Arginine is an awkward surface to bind. Its tip is positively charged and well hydrated, while its flat guanidinium group and long stem can also pack against nonpolar side chains. The target here, an excisionase-family DNA binding domain from Mycobacteriaceae, presented a whole cluster of arginines to an antibody Fv. All structures and binding outcomes below were predicted by computer, and none was measured.

Target: MTVEANTLAAQIAALITAAQVATTPSPREPLVPTLFTVPEAAKHLRCAESTVWQLLRARELRSTRVGRRRFIPADAITEYLAGMSA

Starting design: VH: EVQLLESGPELVRLGASVKVSCKASGYTFTDSEFYWVKQSHGKSLEWIGYIDVEEDKISYNQKFKGKATLTVDKSSSTAFMHLNSLTSEDSAVYYCARQNVLTDNGFTNQYWGQGTSVTVSS VL: DIVMTQAAPSVPVTPGESVSISCRSSKSLTDSEGISYLYWFLQRPGQSPQLLIYRASNRLSGVPDRFSGSGSGTAFTLRISKVEAEDVGVYYCMQDTGDTTTFGGGTKLDVK

Predicted complex (target, then binder):
């Protein structure tokens, strides 16, 4: 058994679960950051997916990779929107 | 127009070191991830590691930890692989490959260098 | 590490015939959303490897539609219909699921 492979699978499952929970009211547990795919982030920002990719390349919107998939943390969207209002 | 040009052939002595370069042009260098791949004569491809310039992350094949060191120079848009303590088993063709990590399908923007032959002489 | 196995080291073929090249992995390459992190490369004699198929079944732009990929989990197939003389070379499968990358041993397509 590889501990690293089991740990990664558990991390991915937790991140996906956190993304699902963050679209509904969360109970009293500590919140794992909600992660959005690029299509999901585009929907939340009400823009084209190509616009999200432009924001990522410009380093105006923060993202991270988990394995080979790129995600945008929910707080990165909040930070981006707060920066626009400043 | 994306180009990936590796340094020329190297003939090196046992126990020496070699540094292979991989100069990139085209899309923004810091949007890149670079793979390094070894191919011994008549043998399969072997992944050495990658360096993600966007996130400043490096991952090595466990077999090559301690043998290979991956770096980049952003000012020259060049990725490097350093091999130390060379033995005859290190004689191979070494490829760099590049992909864009800030696009929805980075593999559609994957490019390979022409390969660098490293020959270790006794 | 994930071991990638291509059981056939060589496959002879006559131009115009179809061929299938198999690849197996020691662990599932398919995530919970159905994405398979399996890639097919061709290395023609004297050339660098070139990507043909990404994520098991998606042809790279410019790759002829006689090349098709299929499979999921631990078993994958590259099919080449109506083989042409220029299809000669070694075909490699590769996994890239996250932390490491592993190539299969290669299958040489020996076009007569």
């Amino acid at each position: 058994m590889t501990v690293e492979a089991n740990t990664l699978a558990a991390q991915i499952a937790a991140l996906i679960t956190a993304a699902q929970v963050a679209t509904t009211p969360s109970p009293r547990e500590p919140l794992v950051p909600t992660l959005f795919t690029v299509p999901e982030a585009a929907k939340h920002l009400r823009c084209a997916e190509s616009t999200v990719w432009q924001l990522l390349r410009a380093r105006e919107l923060r993202s991270t990779r988990v394995g080979r998939r790129r995600f945008i943390p929910a707080d990165a969207i909040t930070e981006y929107l707060a920066g626009m209002s400043a | 127009e994306v180009q990936l040009l590796e340094s020329g052939p190297e003939l090196v002595r046992l126990g020496a070191s070699v540094k292979v370069s991989c100069k990139a042009s085209g899309y923004t260098f810091t949007d890149s991830e670079f793979y390094w791949v070894k191919q011994s004569h008549g043998k399969s491809l072997e992944w050495i590691g990658y360096i993600d310039v966007e996130e400043d992350k490096i991952s090595y094949n466990q077999k090559f930890k301690g043998k290979a060191t991956l770096t980049v120079d952003k000012s020259s848009s060049t990725a490097f692989m350093h091999l130390n303590s060379l033995t005859s088993e290190d004689s191979a063709v070494y490829y760099c490959a590049r992909q864009n990590v800030l696009t929805d399908n980075g593999f559609t923007n994957q490019y390979w260098g022409q390969g660098t032959s490293v020959t270790v002489s006794s | 590490d994930i071991v990638m196995t291509q059981a056939a080291p060589s496959v002879p073929v006559t131009p115009g015939e179809s061929v299938s090249i198999s690849c197996r992995s020691s662990k599932s390459l398919t995530d919970s959303e159905g994405i398979s992190y399996l890639y097919w490369f061709l290395q023609r004699p004297g050339q660098s490897p070139q990507l043909l198929i990404y994520r098991a079944s998606n042809r790279l732009s410019g790759v002829p539609d006689r090349f098709s990929g299929s499979g999921s989990g631990t078993a994958f197939t590259l099919r080449i219909s109506k083989v042409e003389a220029e299809d000669v070379g070694v075909y490699y499968c590769m996994q890239d699921t996250g932390d490491t990358t592993t190539f299969g041993g290669g299958t040489k397509l020996d076009v007569k």

Numbering is sequential along each chain. The site comprised target W53, L56 and R57 in helix, T64, R65, R69 and R70 in strands, and R59, S63, G67 and R68 in loops. The starting design was the first baseline.

## Variant 1: CDR-H3 and CDR-L1

Heavy-chain Q99Y + T103I with light-chain Y37S greatly weakened predicted binding. No reliable pose emerged, so the new contacts were unknown. Light-chain Y37 had packed against target R68, which a small serine could hardly match, while both heavy-chain positions had only grazed the target.

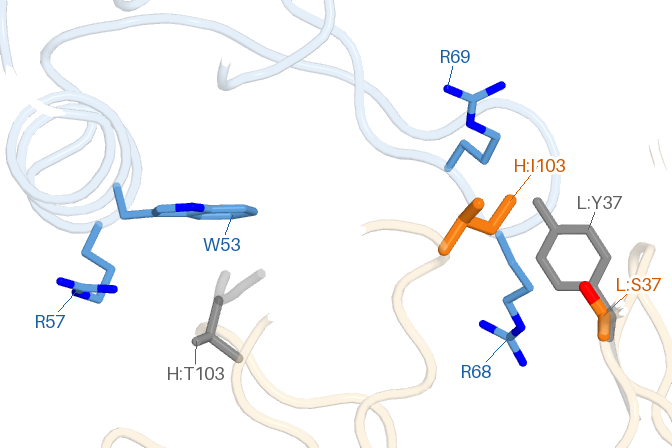
Heavy-chain T103I and light-chain Y37S overlaid on the baseline pose near target W53, R57, R68 and R69, with old side chains gray, new ones orange and target residues blue. Only one of the repeated predictions is pictured each time, with dashes for its possible hydrogen bonds; the text follows the consensus of the predictions, so the two can differ.

## Variant 2: CDR-H2 and both CDR3 loops

For heavy-chain D52S + T103R + D104Y with light-chain T97F, the computed verdict was strongly unfavorable, with no dependable pose. Heavy-chain D52 had formed a salt bridge to target R65. Removing two acids and adding an arginine probably made the binder a poorer match for this positive surface.

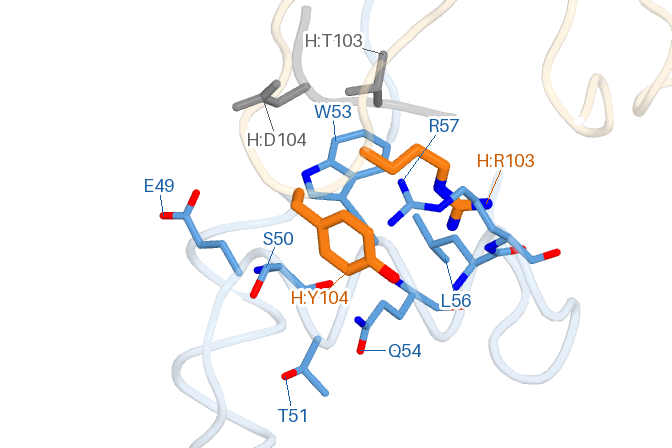
Heavy-chain T103R + D104Y overlaid on the baseline pose near target W53, L56 and R57.

## Variant 3: Histidine, arginine and tryptophans

The modelled grip of heavy-chain D31H + Y35R + E55W with light-chain G98W loosened sharply, leaving the pose uncertain. Heavy-chain D31 had paired with target R59, and heavy-chain E55 had hydrogen-bonded to target T64 and R65. The new arginine also replaced a hydrogen-bond partner of target R68, plausibly setting like charges together.

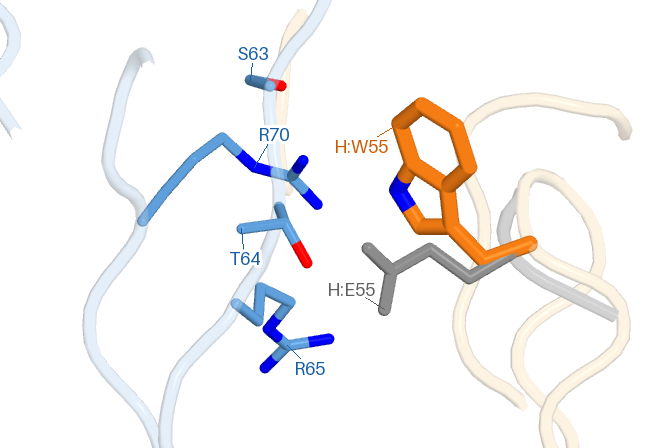
Heavy-chain E55W overlaid on the baseline pose near target T64 and R65.

## Variant 4: Around target R65

Following heavy-chain E33Y + E55R + V101Y with light-chain T97Q, the complex was predicted to be far less stable and had no convincing pose. Heavy-chain E33 had bridged target R65 and R68. Losing that acid while reversing the charge at heavy-chain 55 likely worked against R65 twice over.

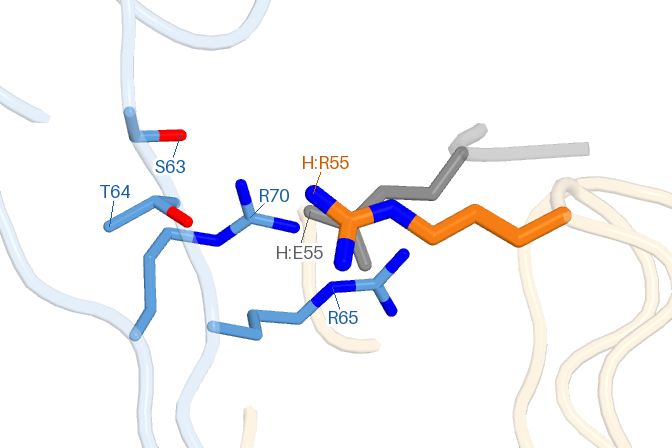
Heavy-chain E55R near target T64, R65 and R70.

## Variant 5: CDR-H2 and CDR-H3

Engineered into the baseline, heavy-chain E55F + Q99T + V101T + D104P roughly preserved predicted binding. F55 traded hydrogen bonds for packing on target T64 and R65, T101 added a hydrogen bond to target R70, and P104 kept the contact with target W53. Other polar contacts to target R59, R68 and R69 disappeared, perhaps cancelling any gain. The starting design remained the baseline.

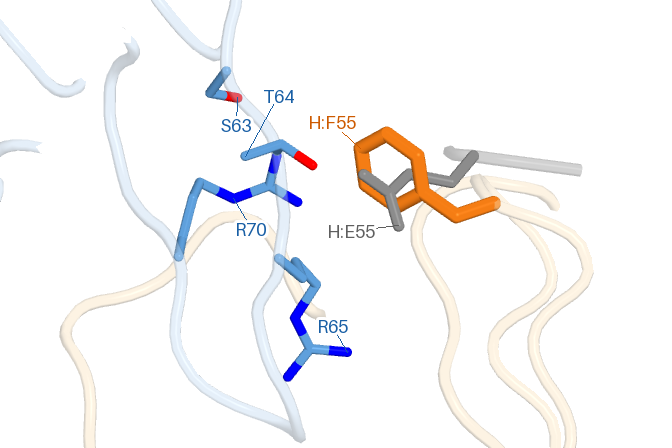
Heavy-chain E55F near target T64 and R65.

## Variant 6: Both CDR3 loops

Heavy-chain V101T + L102Y with light-chain D96Q strengthened predicted binding and became the baseline. Leucine had packed on target R57 and R70. Tyrosine kept those contacts, reached target L56 and R59, and hydrogen-bonded to R59, as suits a flat ring with a polar tip.

Heavy-chain T101 made the same contacts as valine. Light-chain Q96 gave up a salt bridge to target R68 but still packed on it, and as the pose shifted, the light-chain G98 backbone hydrogen-bonded to R68. The credit could not be divided among the substitutions.

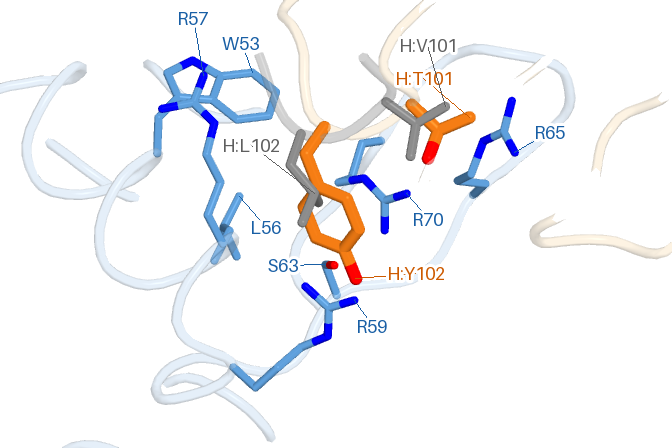
Heavy-chain L102Y + V101T near target L56, R57, R59, R65 and R70.

## Variant 7: Near the target's R65–R70 stretch

Looking at heavy-chain Y35F + T101I with light-chain E33L + G98R, the predicted verdict was very unfavorable, and no trustworthy pose was found. The changes removed a hydroxyl that had bonded to target R68 and an acid that had paired with target R69. They also put an arginine beside R68, where repulsion seemed likely.

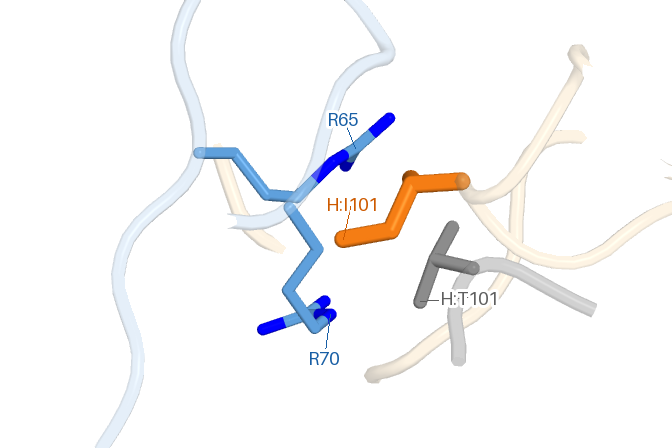
Heavy-chain T101I overlaid on the baseline pose near target R65 and R70.

## Variant 8: Across the heavy-chain loops

The computed grip of heavy-chain D31M + Y50L + Y102W + N105A loosened. M31 packed on target R57 instead of pairing with R59, and W102 lost tyrosine's contacts with R59. L50 only brushed target R68, and A105 let go of target R69. Heavy-chain E54 switched from target R65 to R59, but the new contacts apparently fell short of the losses.

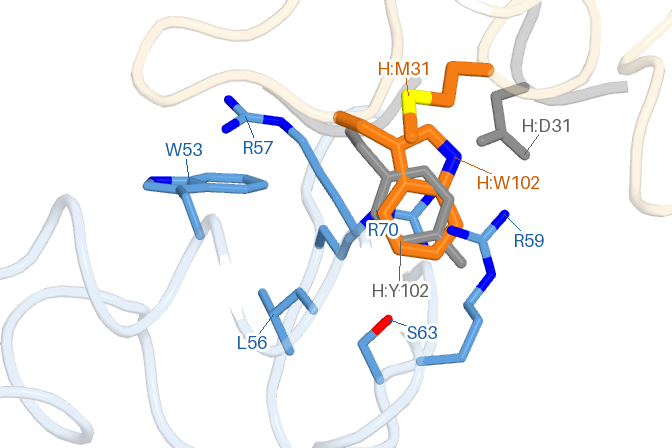
Heavy-chain Y102W + D31M near target L56, R57, R59 and R70.

## Variant 9: CDR-H1 and CDR-H2

Following heavy-chain D31S + Y35F + Y50W + E54Y, the modelled complex was much less stable, without a settled pose. D31 had paired with target R59, and E54 with target R65 and R70. Neutral replacements could not form those salt bridges, a plausible cause of the drop.

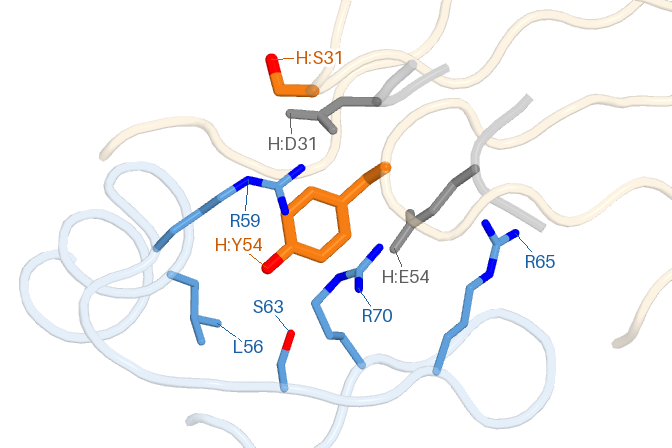
Heavy-chain E54Y + D31S near target R59, R65 and R70.

## Variant 10: CDR-H2 and both CDR3 loops

Introduced into the baseline, heavy-chain E55F + N100D + F107M with light-chain T101D tightened predicted binding, and all four were carried forward. Two positions with no stable target contact gained salt bridges: heavy-chain D100 to target R57, and light-chain D101 to target R68. Heavy-chain F55 packed on target R65, which glutamate had by then only skimmed, while heavy-chain M107 made no lasting contact. Well-placed charge and added packing probably both helped.

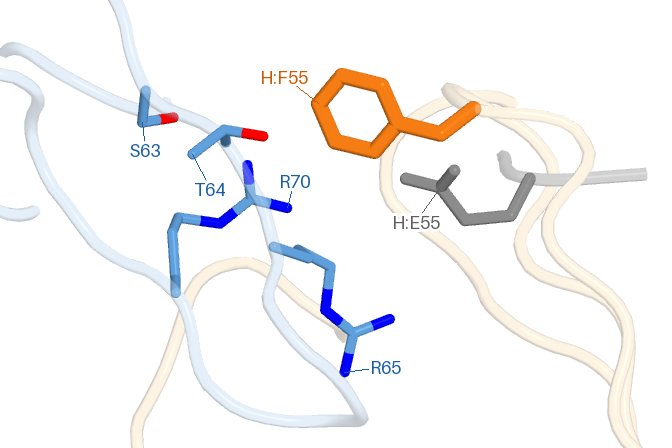
Heavy-chain E55F near target T64, R65 and R70.

## Variant 11: Revisiting starting residues

Heavy-chain F55E + Y102L + M107L with light-chain Q96D greatly weakened predicted binding. Heavy-chain E55 scarcely reached target R65, and heavy-chain L102 retained only packing on target R57 and R70. Heavy-chain L107 touched target R68 and light-chain D96 regained its salt bridge there, but the light-chain G98 hydrogen bond vanished. Extra negative charge apparently could not make up for the lost aromatic contacts.

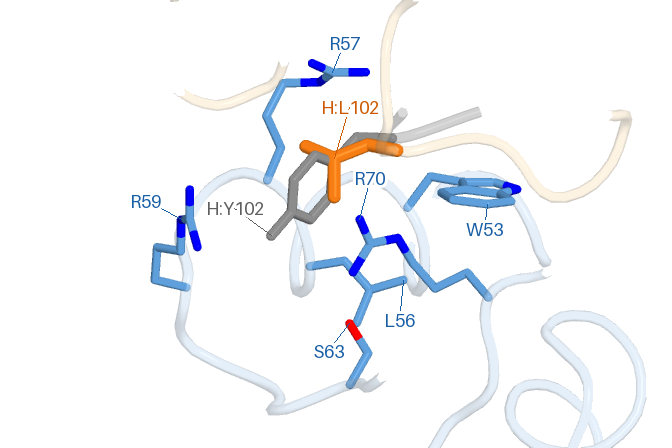
Heavy-chain Y102L near target L56, R57, R59 and R70.

## Variant 12: Glycine and prolines

For heavy-chain T103G + D104P + G106P with light-chain Q96D, the computed verdict was unfavorable. The heavy-chain contacts with target W53 stayed much the same, although these substitutions may have altered loop flexibility. Light-chain D96 hardly touched target R68, where glutamine had packed, and the light-chain G98 backbone bond was again lost.

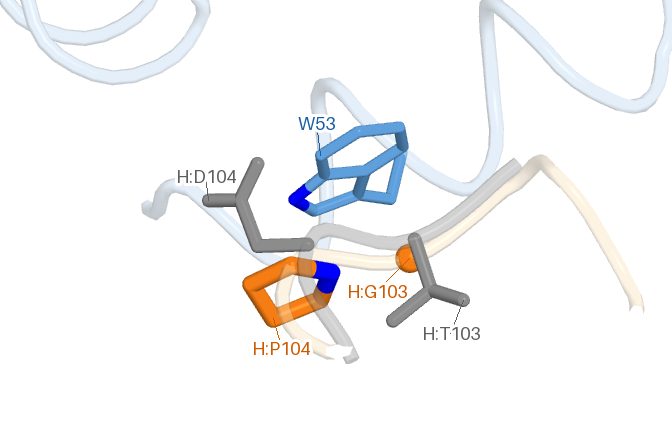
Heavy-chain D104P + T103G near target W53.

## Variant 13: Moving the acids

The predicted grip of heavy-chain Y50F + D100S + T101D with light-chain G98D loosened. Heavy-chain F50 still packed on target R68, and heavy-chain D101 gained salt bridges to target R65 and R70 in place of threonine's hydrogen bonds to R70. However, heavy-chain S100 and D31 both lost their pairing with target R57, heavy-chain E33 lost R65, and light-chain D98 lost the backbone bond to R68. Where an acid sat seemed to matter more than net charge.

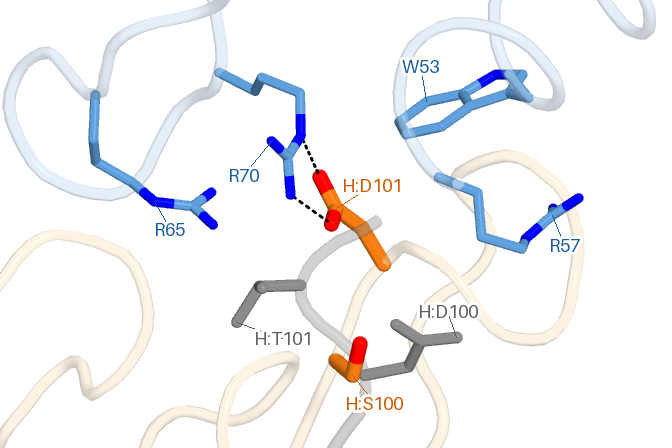
Heavy-chain T101D + D100S near target W53, R57, R65 and R70.

## Variant 14: Nonpolar swaps and a longer acid

Following heavy-chain E54M + T103I with light-chain D99F + D101E, the complex was predicted to be far less stable, with no credible pose. Methionine could not reproduce the salt bridges from heavy-chain E54 to target R59 and R70. Lengthening light-chain D101 may also have disturbed its pairing with target R68.

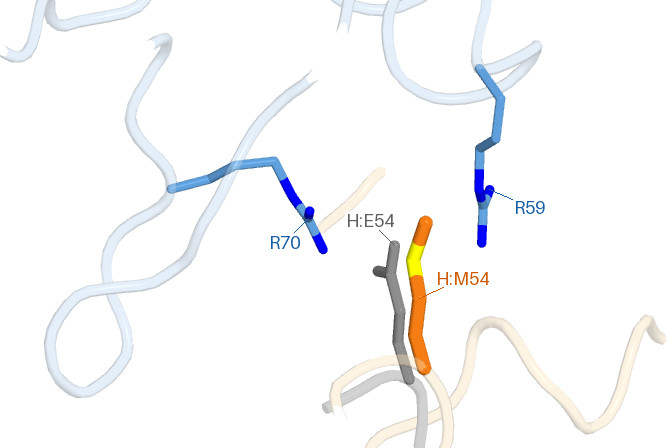
Heavy-chain E54M overlaid on the baseline pose near target R59 and R70.

## Variant 15: Exchanging aspartates and glutamine

Built into the baseline, heavy-chain D52Q + D104E with light-chain Q96E + D99L sharply loosened predicted binding and left the pose unresolved. As in variant 2, heavy-chain 52 lost the acid that had paired with target R65. That was a reasonable suspect, though neither variant isolated it.

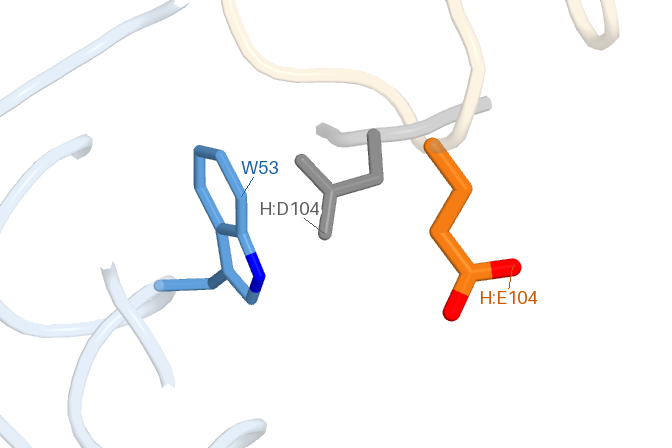
Heavy-chain D104E overlaid on the baseline pose near target W53.

## Variant 16: CDR-H3 and CDR-L1

Heavy-chain D104P + N105D + N109S with light-chain E33D strengthened predicted binding and became the baseline. Light-chain E33 no longer had a stable contact, whereas the shorter aspartate formed a salt bridge to target R69, the clearest candidate for the gain. Heavy-chain P104 packed on target W53 as aspartate had. Heavy-chain D105 and S109 did not engage the target, so contacts could not explain any part they played.

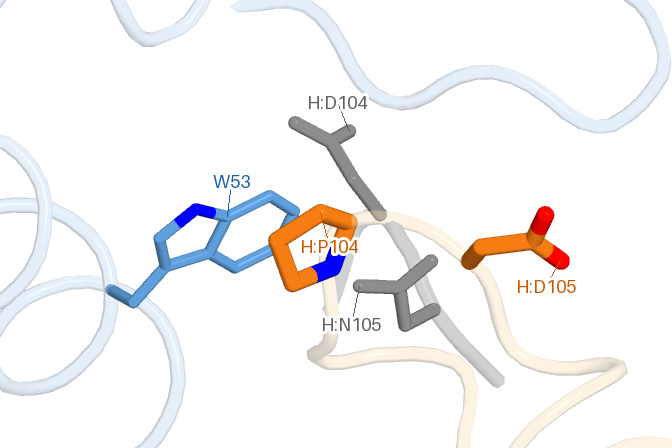
Heavy-chain D104P + N105D near target W53.

## What the predictions favored

Variant 16, which accumulated the substitutions of variants 6, 10 and 16, was the best design. Its modelled interface was confident, and its predicted binding was far better than the start's.

Final design: VH: EVQLLESGPELVRLGASVKVSCKASGYTFTDSEFYWVKQSHGKSLEWIGYIDVEFDKISYNQKFKGKATLTVDKSSSTAFMHLNSLTSEDSAVYYCARQDTYTPDGMTSQYWGQGTSVTVSS VL: DIVMTQAAPSVPVTPGESVSISCRSSKSLTDSDGISYLYWFLQRPGQSPQLLIYRASNRLSGVPDRFSGSGSGTAFTLRISKVEAEDVGVYYCMQQTGDTDTFGGGTKLDVK

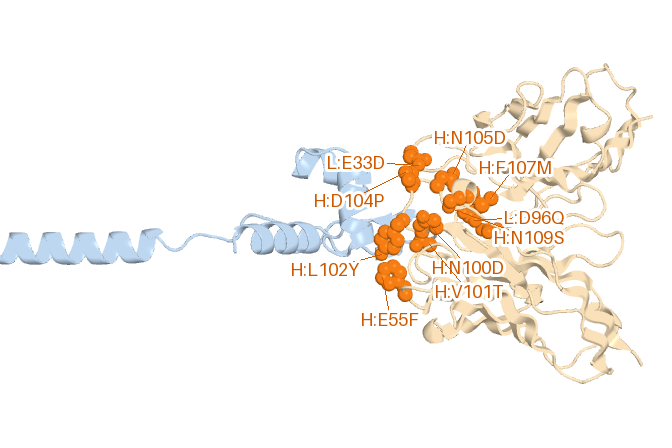
The whole final complex, with the target pale blue, the binder pale orange and side chains that differ from the start as orange spheres.

The predictions favored carboxylates placed to meet particular arginines. Heavy-chain D31 paired with target R57 and R59, E33 with R65 and R68, D52 with R65, E54 with R59 and R70, and D100 with R57. Light-chain D31 and D33 paired with target R69, and light-chain D101 with R68.

Between those charges, the models favored rings: heavy-chain Y102 across target L56, R57, R59 and R70, F55 on R65, Y50 on R68 and P104 on W53. Neutral residues completed the fit, with heavy-chain T101 hydrogen-bonding to target R70, and light-chain Q96 and the G98 backbone holding R68.

Since substitutions always came in groups, the warnings are patterns rather than single-residue rules. The predictions disfavored adding arginine, removing the acids at heavy-chain 31, 33, 52 or 54, replacing heavy-chain Y102, and adding acids at the expense of existing packing or hydrogen bonds.